A lone tryptophan, set in a strand, stands out in a site otherwise built from loops and short stretches of helix. It belongs to the target, a cupin type-2 domain-containing protein from leotiomyceta, paired here with a helical minibinder of 94 residues. Every structure and binding effect below is computed rather than measured.

Target sequence: MAPKTPESPLIVDLKSSTTHPPESFPEQSRGNATWHTLVSAPGTVTDSLSSGVATCPPNGSLALHRHKQAEIYYVLSGSGQVEINGVRHAVSKDQLVWIPGDAEHGVFCDGGETMTWLYVFPEGKFSDIVYRFKHEVLGEPEIRAKL

Starting binder: SKENEKMREDIIVYAKELINLVSKKISWLKQGHDVSEFEVVYLKQLYKKYKKGFEENSHKYDAKEIEELLDIIEEKLEELEELYEKQMEEIAKQ

Modelled complex:
């Protein structure tokens, strides 16, 4: 039985990631923010955290949603608003946002500026983050809850 | 009733949209582009939600068309997962 290989450190260049199309939610109702995953199982070595860089375009959004896990945003550039539990917070470069677990939140770039941010989850596998969106798409939040 | 028929019609709209979303990812993989594990899992979670809701409400309306659409979604998700796993096997060989 081979001994367990120690975890190797990982250094990731965001420019290397941007040679591939960003990830996004497939439904238009989720907004038009995009992201590049930088650290997550199974694609990279990690034992407890996942992270990447997200972008919200001018006048764009990440729709209101919640997930069990707490999350950190660190704003890398630009400005926008993060809504947390019904309260809008203006944010800009070099601000950190701690979002409590299960808090409803979203990102809104209503001021016409692109915002980019680092996000960090306390899960090594990003797909373990189950997104639950608040929806008002054509009045269908009740049917989605029942489905 | 009108309420039940509206529920049926809404479910059909959502099921057809999900077919489209999964089909787009299948096409993306066939063109040689990457699809992340999160994206595959997210679509599977949507299917599970739709199927559960359908099973809870299917006695309220004529369910035949929805059953057919759910079968199509399941078949496409199986294809998506097969293609995704081939992608992962190719990456692991590098």
């Amino acid at each position: 039985m081979a001994p367990k290989t120690p975890e190797s450190p990982l250094i990731v260049d965001l420019k290397s990631s941007t040679t591939h199309p960003p990830e996004s939610f497939p439904e238009q109702s989720r907004g038009n923010a995009t992201w590049h995953t930088l650290v997550s199982a199974p694609g990279t070595v990690t034992d407890s955290l996942s992270s990447g860089v997200a972008t919200c375009p001018p006048n764009g959004s990440l729709a209101l949603h919640r997930h069990k896990q707490a999350e950190i945003y660190y704003v890398l550039s630009g400005s926008g608003q993060v809504e947390i539990n019904g309260v809008r917070h203006a944010v800009s470069k070099d601000q950190l946002v701690w979002i409590p677990g299960d808090a409803e939140h979203g990102v809104f770039c209503d001021g016409g500026e692109t915002m980019t941010w680092l996000y960090v989850f306390p899960e090594g596998k990003f797909s373990d983050i189950v997104y639950r969106f608040k929806h008002e798409v054509l009045g269908e939040p009740e049917i989605r809850a029942k489905l | 009733s009108k309420e039940n028929e509206k529920m049926r019609e809404d479910i059909i709209v959502y099921a057809k949209e999900l077919i489209n979303l999964v089909s787009k990812k299948i096409s993306w993989l066939k063109q040689g582009h990457d699809v992340s594990e999160f994206e595959v899992v997210y679509l599977k979670q949507l299917y599970k939600k739709y199927k559960k809701g359908f099973e809870e409400n299917s006695h309220k309306y004529d369910a035949k068309e929805i059953e057919e659409l759910l079968d199509i979604i399941e078949e496409k998700l199986e294809e998506l997962e097969e293609l995704y796993e081939k992608q992962m096997e190719e990456i692991a060989k590098q």

At the start, binder Phe38, in helix 2, lies against that tryptophan, Trp35, and the target's Phe25, Phe126 and Tyr131. Binder Glu37 pairs with target Lys125, while binder Leu21 and Tyr42 meet the target loop around Pro26. Replacements are always in the binder, and each variant is compared with the template, the best design up to that point.

## Phe38Val

Phe38Val is annotated as strongly reducing predicted affinity. The phenylalanine ring rests among target Phe25, Trp35, Phe126 and Tyr131, whereas the valine variant cannot be placed reliably. A short, branched side chain probably fails to reach across this aromatic cluster.

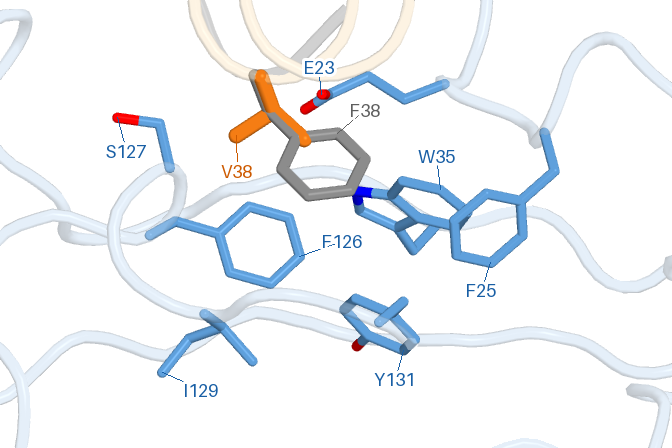
Phe38Val laid onto the template's pose, with the old side chain gray, the new one orange, and target residues including Phe25, Trp35, Phe126 and Tyr131 blue. Dashes in these pictures mark polar contacts in a single prediction; only those that persist from model to model count as bonds in the text.

## Glu37Pro

Set against the template, the Glu37Pro variant is predicted to bind far less well. Glu37, early in helix 2, lies against target Pro42, forms a salt bridge with Lys125 and hydrogen-bonds to Ser127. With proline, no dependable binding geometry emerges. Its side chain can supply neither polar interaction, and it may also distort the backbone.

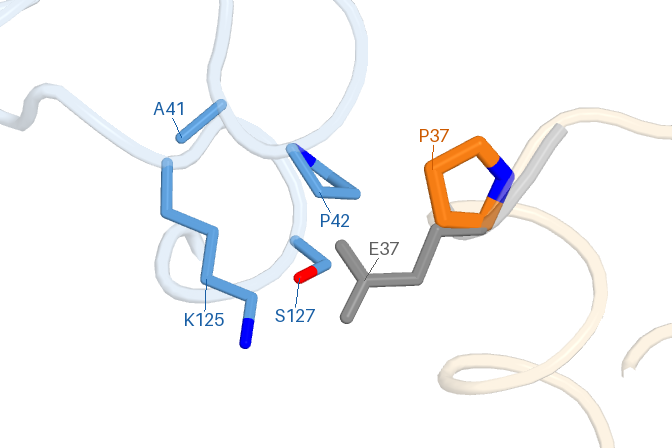
Glu37Pro laid onto the template's pose, beside target Pro42, Lys125 and Ser127.

## Lys49Tyr

Lys49Tyr has essentially no effect on modelled binding. The lysine, in helix 2, only grazes target Tyr131 and Leu147. Although the binder shifts, tyrosine likewise just brushes target Val130, Tyr131, Arg132 and Leu138, so its ring apparently finds little to hold. The template keeps lysine.

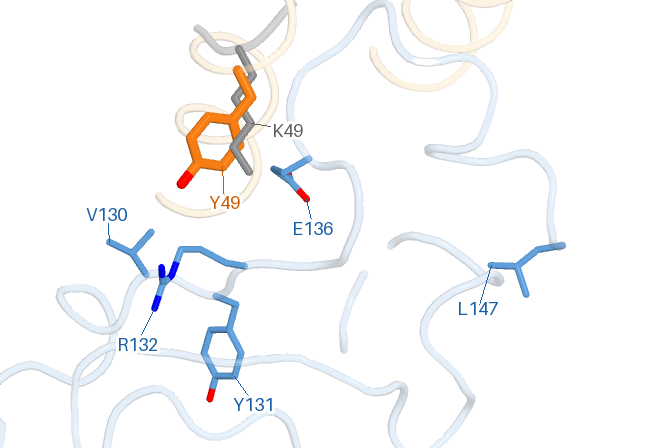
Lys49Tyr near target Val130, Tyr131, Arg132 and Leu147.

## Tyr14Leu

When Tyr14Leu is introduced into the template, predicted binding improves. The tyrosine, in helix 1, makes only glancing contact with target Val137, Glu140 and Leu147, but leucine settles against Pro141 and Arg144. The smaller aliphatic group seems to fit the target's C-terminal stretch well enough to offset a lost contact between binder Ile11 and target Leu147. Leu14 is carried forward.

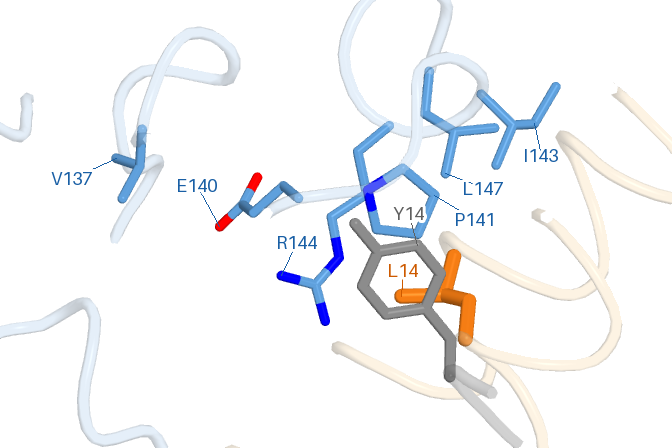
Tyr14Leu with target Val137, Glu140, Pro141, Arg144 and Leu147.

## Phe38Met

On this prediction, Phe38Met would make binding much weaker. In the template, Phe38 touches the target's aromatic cluster and Ser127; with methionine, the binder's position becomes uncertain. Methionine is hydrophobic and fairly long, which suggests that the site also needs the flat, rigid face of a ring.

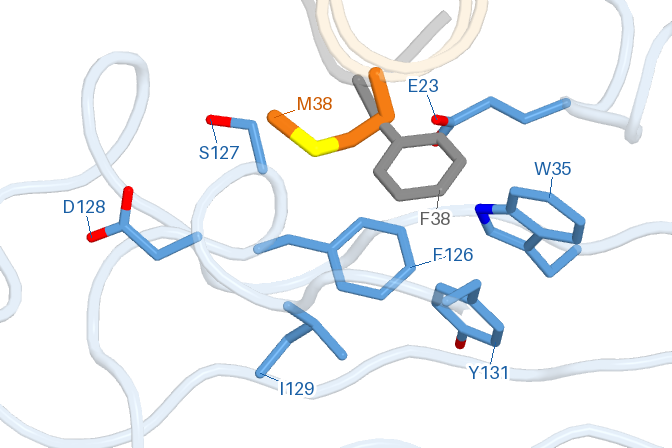
Phe38Met laid onto the template's pose, among target Trp35, Phe126, Ser127 and Tyr131.

## Leu21Phe

With Leu21Phe, the modelled association seems to improve greatly. Leucine, in helix 1, contacts target Pro26 and Glu27, while phenylalanine lies against Phe25 and Pro26, both natural partners for an aromatic ring. The binder also repositions: its Glu17 gains a hydrogen bond to the backbone of target Gln28, and its His33 hydrogen-bonds to target His20 and meets Pro21. Binder Tyr42 loses target Phe133. The benefit may therefore come from the new seating as well as the ring. This variant becomes the template.

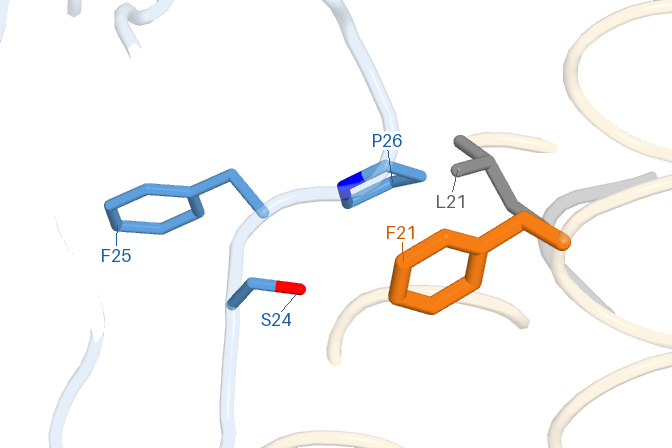
Leu21Phe beside target Ser24, Phe25 and Pro26, with the old binder laid onto the new pose.

## Phe38Gln

The computed annotation for Phe38Gln is strongly affinity-reducing. The ring that meets the target's aromatic cluster gives way to a polar amide, and no trustworthy arrangement of the complex results. Burying an amide is probably costly, but the feature shared with valine and methionine is the missing ring.

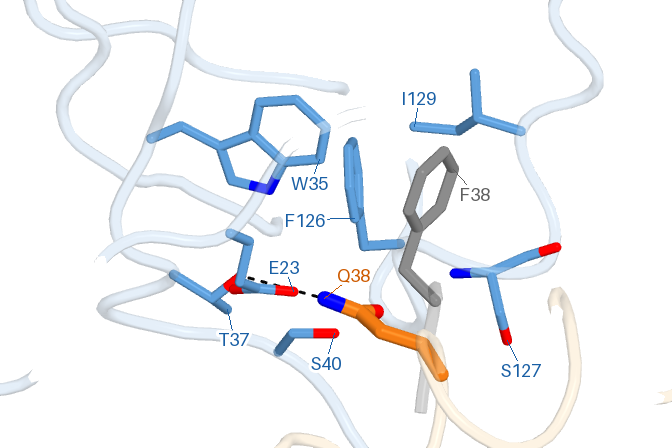
Phe38Gln with target Glu23, Trp35, Phe126, Ser127 and Ile129.

## Lys52Tyr

The Lys52Tyr variant is set against the template, and its predicted binding is practically indistinguishable. Lysine at this helix 2 position has no persistent partner, and tyrosine scarcely reaches target Glu140. The position appears peripheral, and the replacement is not kept.

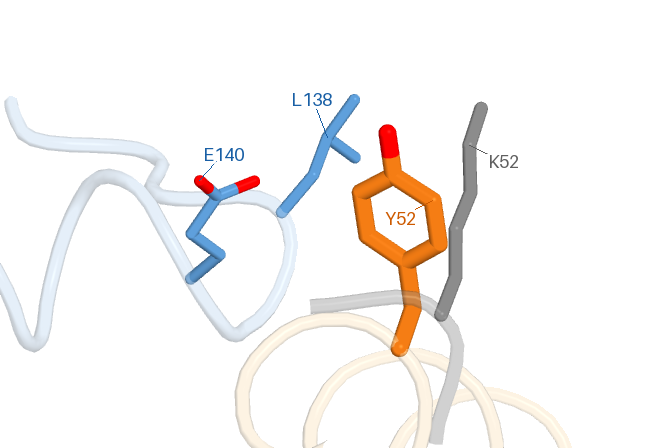
Lys52Tyr near target Leu138 and Glu140.

## Asp34Tyr and Gly53Phe

Asp34Tyr with Gly53Phe is favorable for predicted binding. In the binder's loop, residue 34 retains its backbone hydrogen bond to target His20, and the tyrosine now also leans on that histidine. In helix 2, Gly53 has no lasting contact, whereas phenylalanine reaches target Leu138. Both replacements add packing surface, so neither can be credited alone. Both enter the template.

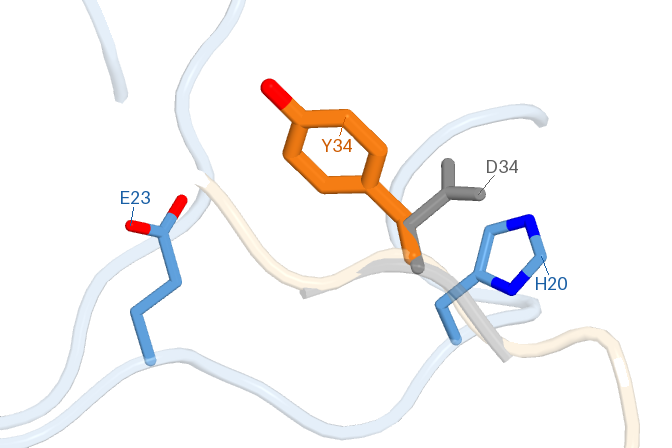
Asp34Tyr beside target His20 and Glu23.

## Phe21Arg

When Phe21Arg is introduced, computed binding is severely weakened. Phenylalanine covers target Phe25 and Pro26, but the arginine variant has no convincing placement. A flexible, charged side chain is presumably a poor match for this nonpolar patch, and Phe21 stays.

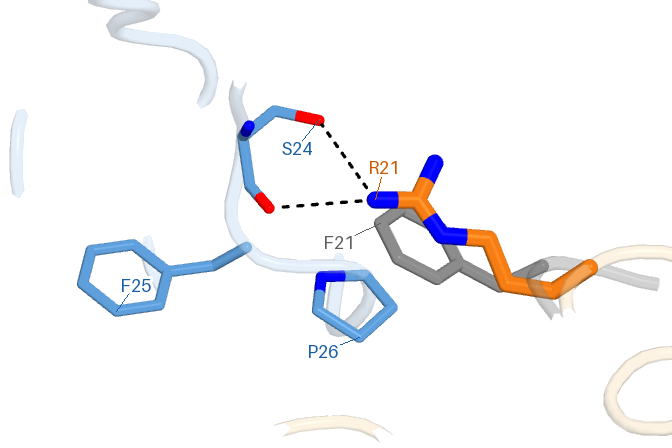
Phe21Arg with target Ser24, Phe25 and Pro26.

## Met88Ser

On this prediction, Met88Ser would leave binding about the same. Methionine, in helix 3, rests on target Pro42, and the shorter serine gives up that contact. This piece of packing therefore seems to contribute little. The template retains methionine.

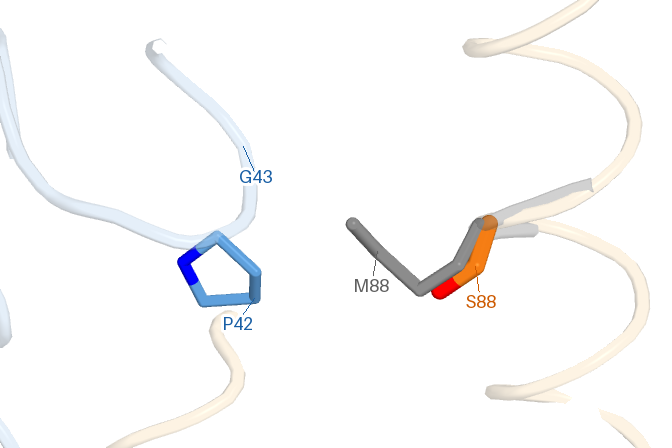
Met88Ser near target Pro42 and Gly43.

## Tyr84Phe

With Tyr84Phe, the predicted association seems to hold. Tyrosine, also in helix 3, just skims target Pro42, and phenylalanine makes no consistent contact. The hydroxyl appears to matter little to recognition, and the template is unchanged.

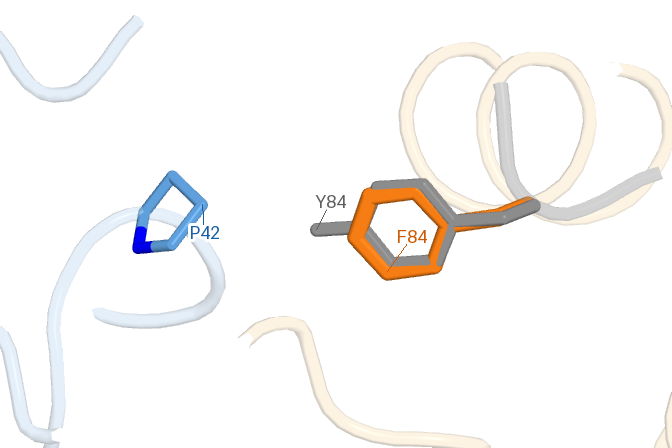
Tyr84Phe near target Pro42.

## His33Leu and Glu37Tyr

His33Leu with Glu37Tyr is annotated as sharply reducing predicted affinity. Leu33, in the loop, still touches target Pro21 but loses the hydrogen bond to His20. Tyr37 still touches target Pro42 but loses the Lys125 salt bridge and the Ser127 hydrogen bond.

The binder shifts, separating its Phe38 from target Tyr131 and its Val41 from target Ser127, and breaking the backbone bond from its Tyr34 to target His20. New contacts, including a hydrogen bond from binder Tyr42 to target Arg30, do not compensate. The lost polar interactions probably help align the binder, though the effects of the two replacements cannot be separated.

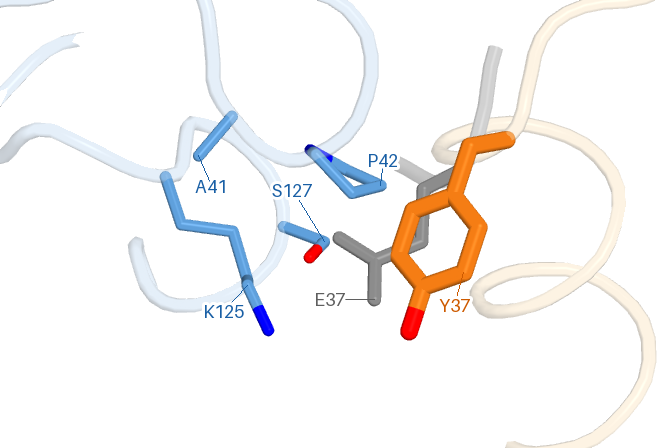
Glu37Tyr with target Ala41, Pro42, Lys125 and Ser127.

## Glu17Val and Glu37Gln

Compared with the template, the variant bearing Glu17Val and Glu37Gln shows inferior predicted binding. In helix 1, Glu17 contacts target Glu27 and hydrogen-bonds to the Gln28 backbone, while valine merely grazes Pro26. Gln37 preserves the contact with target Pro42 and the hydrogen bond to Ser127 but, being neutral, forms no salt bridge with Lys125. Binder Leu14 and Val41 also lose packing. Either replacement could be responsible, and neither is kept.

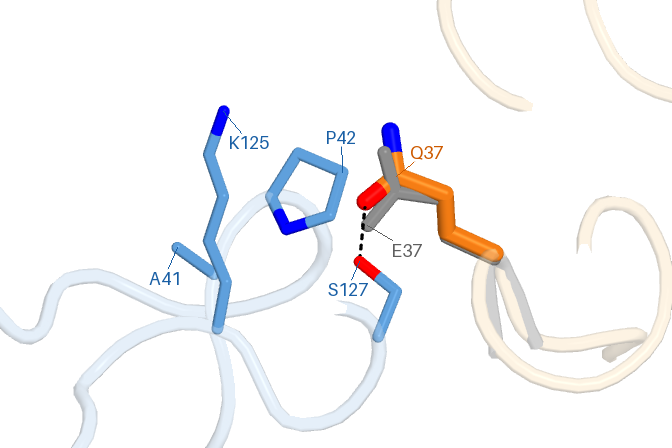
Glu37Gln beside target Pro42, Lys125 and Ser127.

## Tyr42Gln

Tyr42Gln is unfavorable for modelled binding. Tyrosine, in helix 2, spans target Phe25, Pro26 and Glu27 and hydrogen-bonds to the last. Glutamine retains Pro26 and bonds to the backbone of target Ser24. Helix 1 gains some packing, but binder Glu17 loses its hold on target Glu27 and its hydrogen bond to Gln28. The new contacts seemingly cannot replace the ring's broad coverage, so Tyr42 stays.

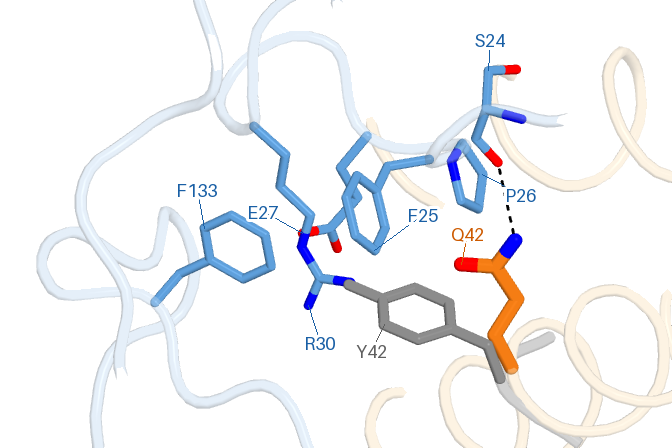
Tyr42Gln with target Ser24, Phe25, Pro26 and Glu27.

## Ile11Leu

When Ile11Leu is introduced, predicted binding is left essentially unchanged. Either isomer reaches from helix 1 to target Leu138, suggesting that this hydrophobic contact tolerates a change in branching. Isoleucine is retained.

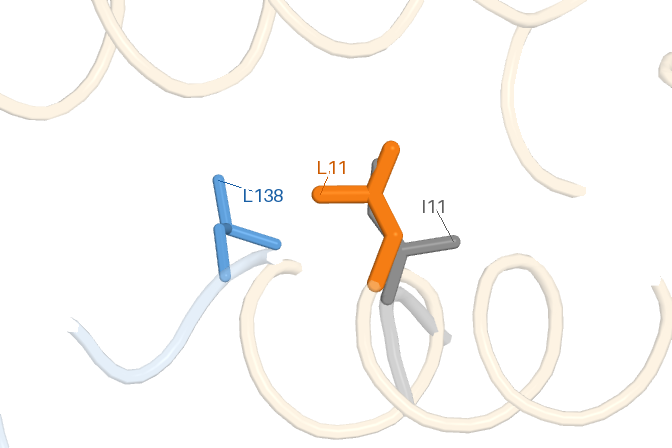
Ile11Leu beside target Leu138.

## What the target asks of a binder

The best design of the series carries Tyr14Leu, Leu21Phe, Asp34Tyr and Gly53Phe. Its interface is modelled with confidence, and its predicted binding is far better than that of the starting binder.

Final binder: SKENEKMREDIIVLAKELINFVSKKISWLKQGHYVSEFEVVYLKQLYKKYKKFFEENSHKYDAKEIEELLDIIEEKLEELEELYEKQMEEIAKQ

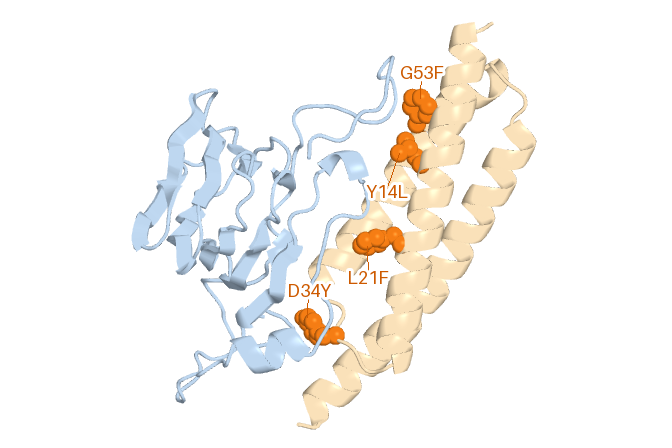
The whole final complex, with the target pale blue, the binder pale orange, and side chains that differ from the start as orange spheres.

The predictions favor an interface built on aromatic rings: binder Phe38 in the cluster around target Trp35, with binder Phe21 and Tyr42 over target Phe25 and Pro26. They also favor glutamate at binder position 37, facing target Lys125 and Ser127, although only proline is tested there alone. Support for the hydrogen bonds of binder Glu17 and His33, and for the added rings of Tyr34 and Phe53, comes from paired replacements. Leucine is preferred to tyrosine at binder position 14, and in the final model it lies against target Val137 and Leu138.

The replacements tried at binder positions 11, 49, 52, 84 and 88 make little predicted difference. The changes to avoid, on these predictions, are removing the ring at 38 or 42, placing arginine at 21, and giving up the polar interactions around the aromatic core.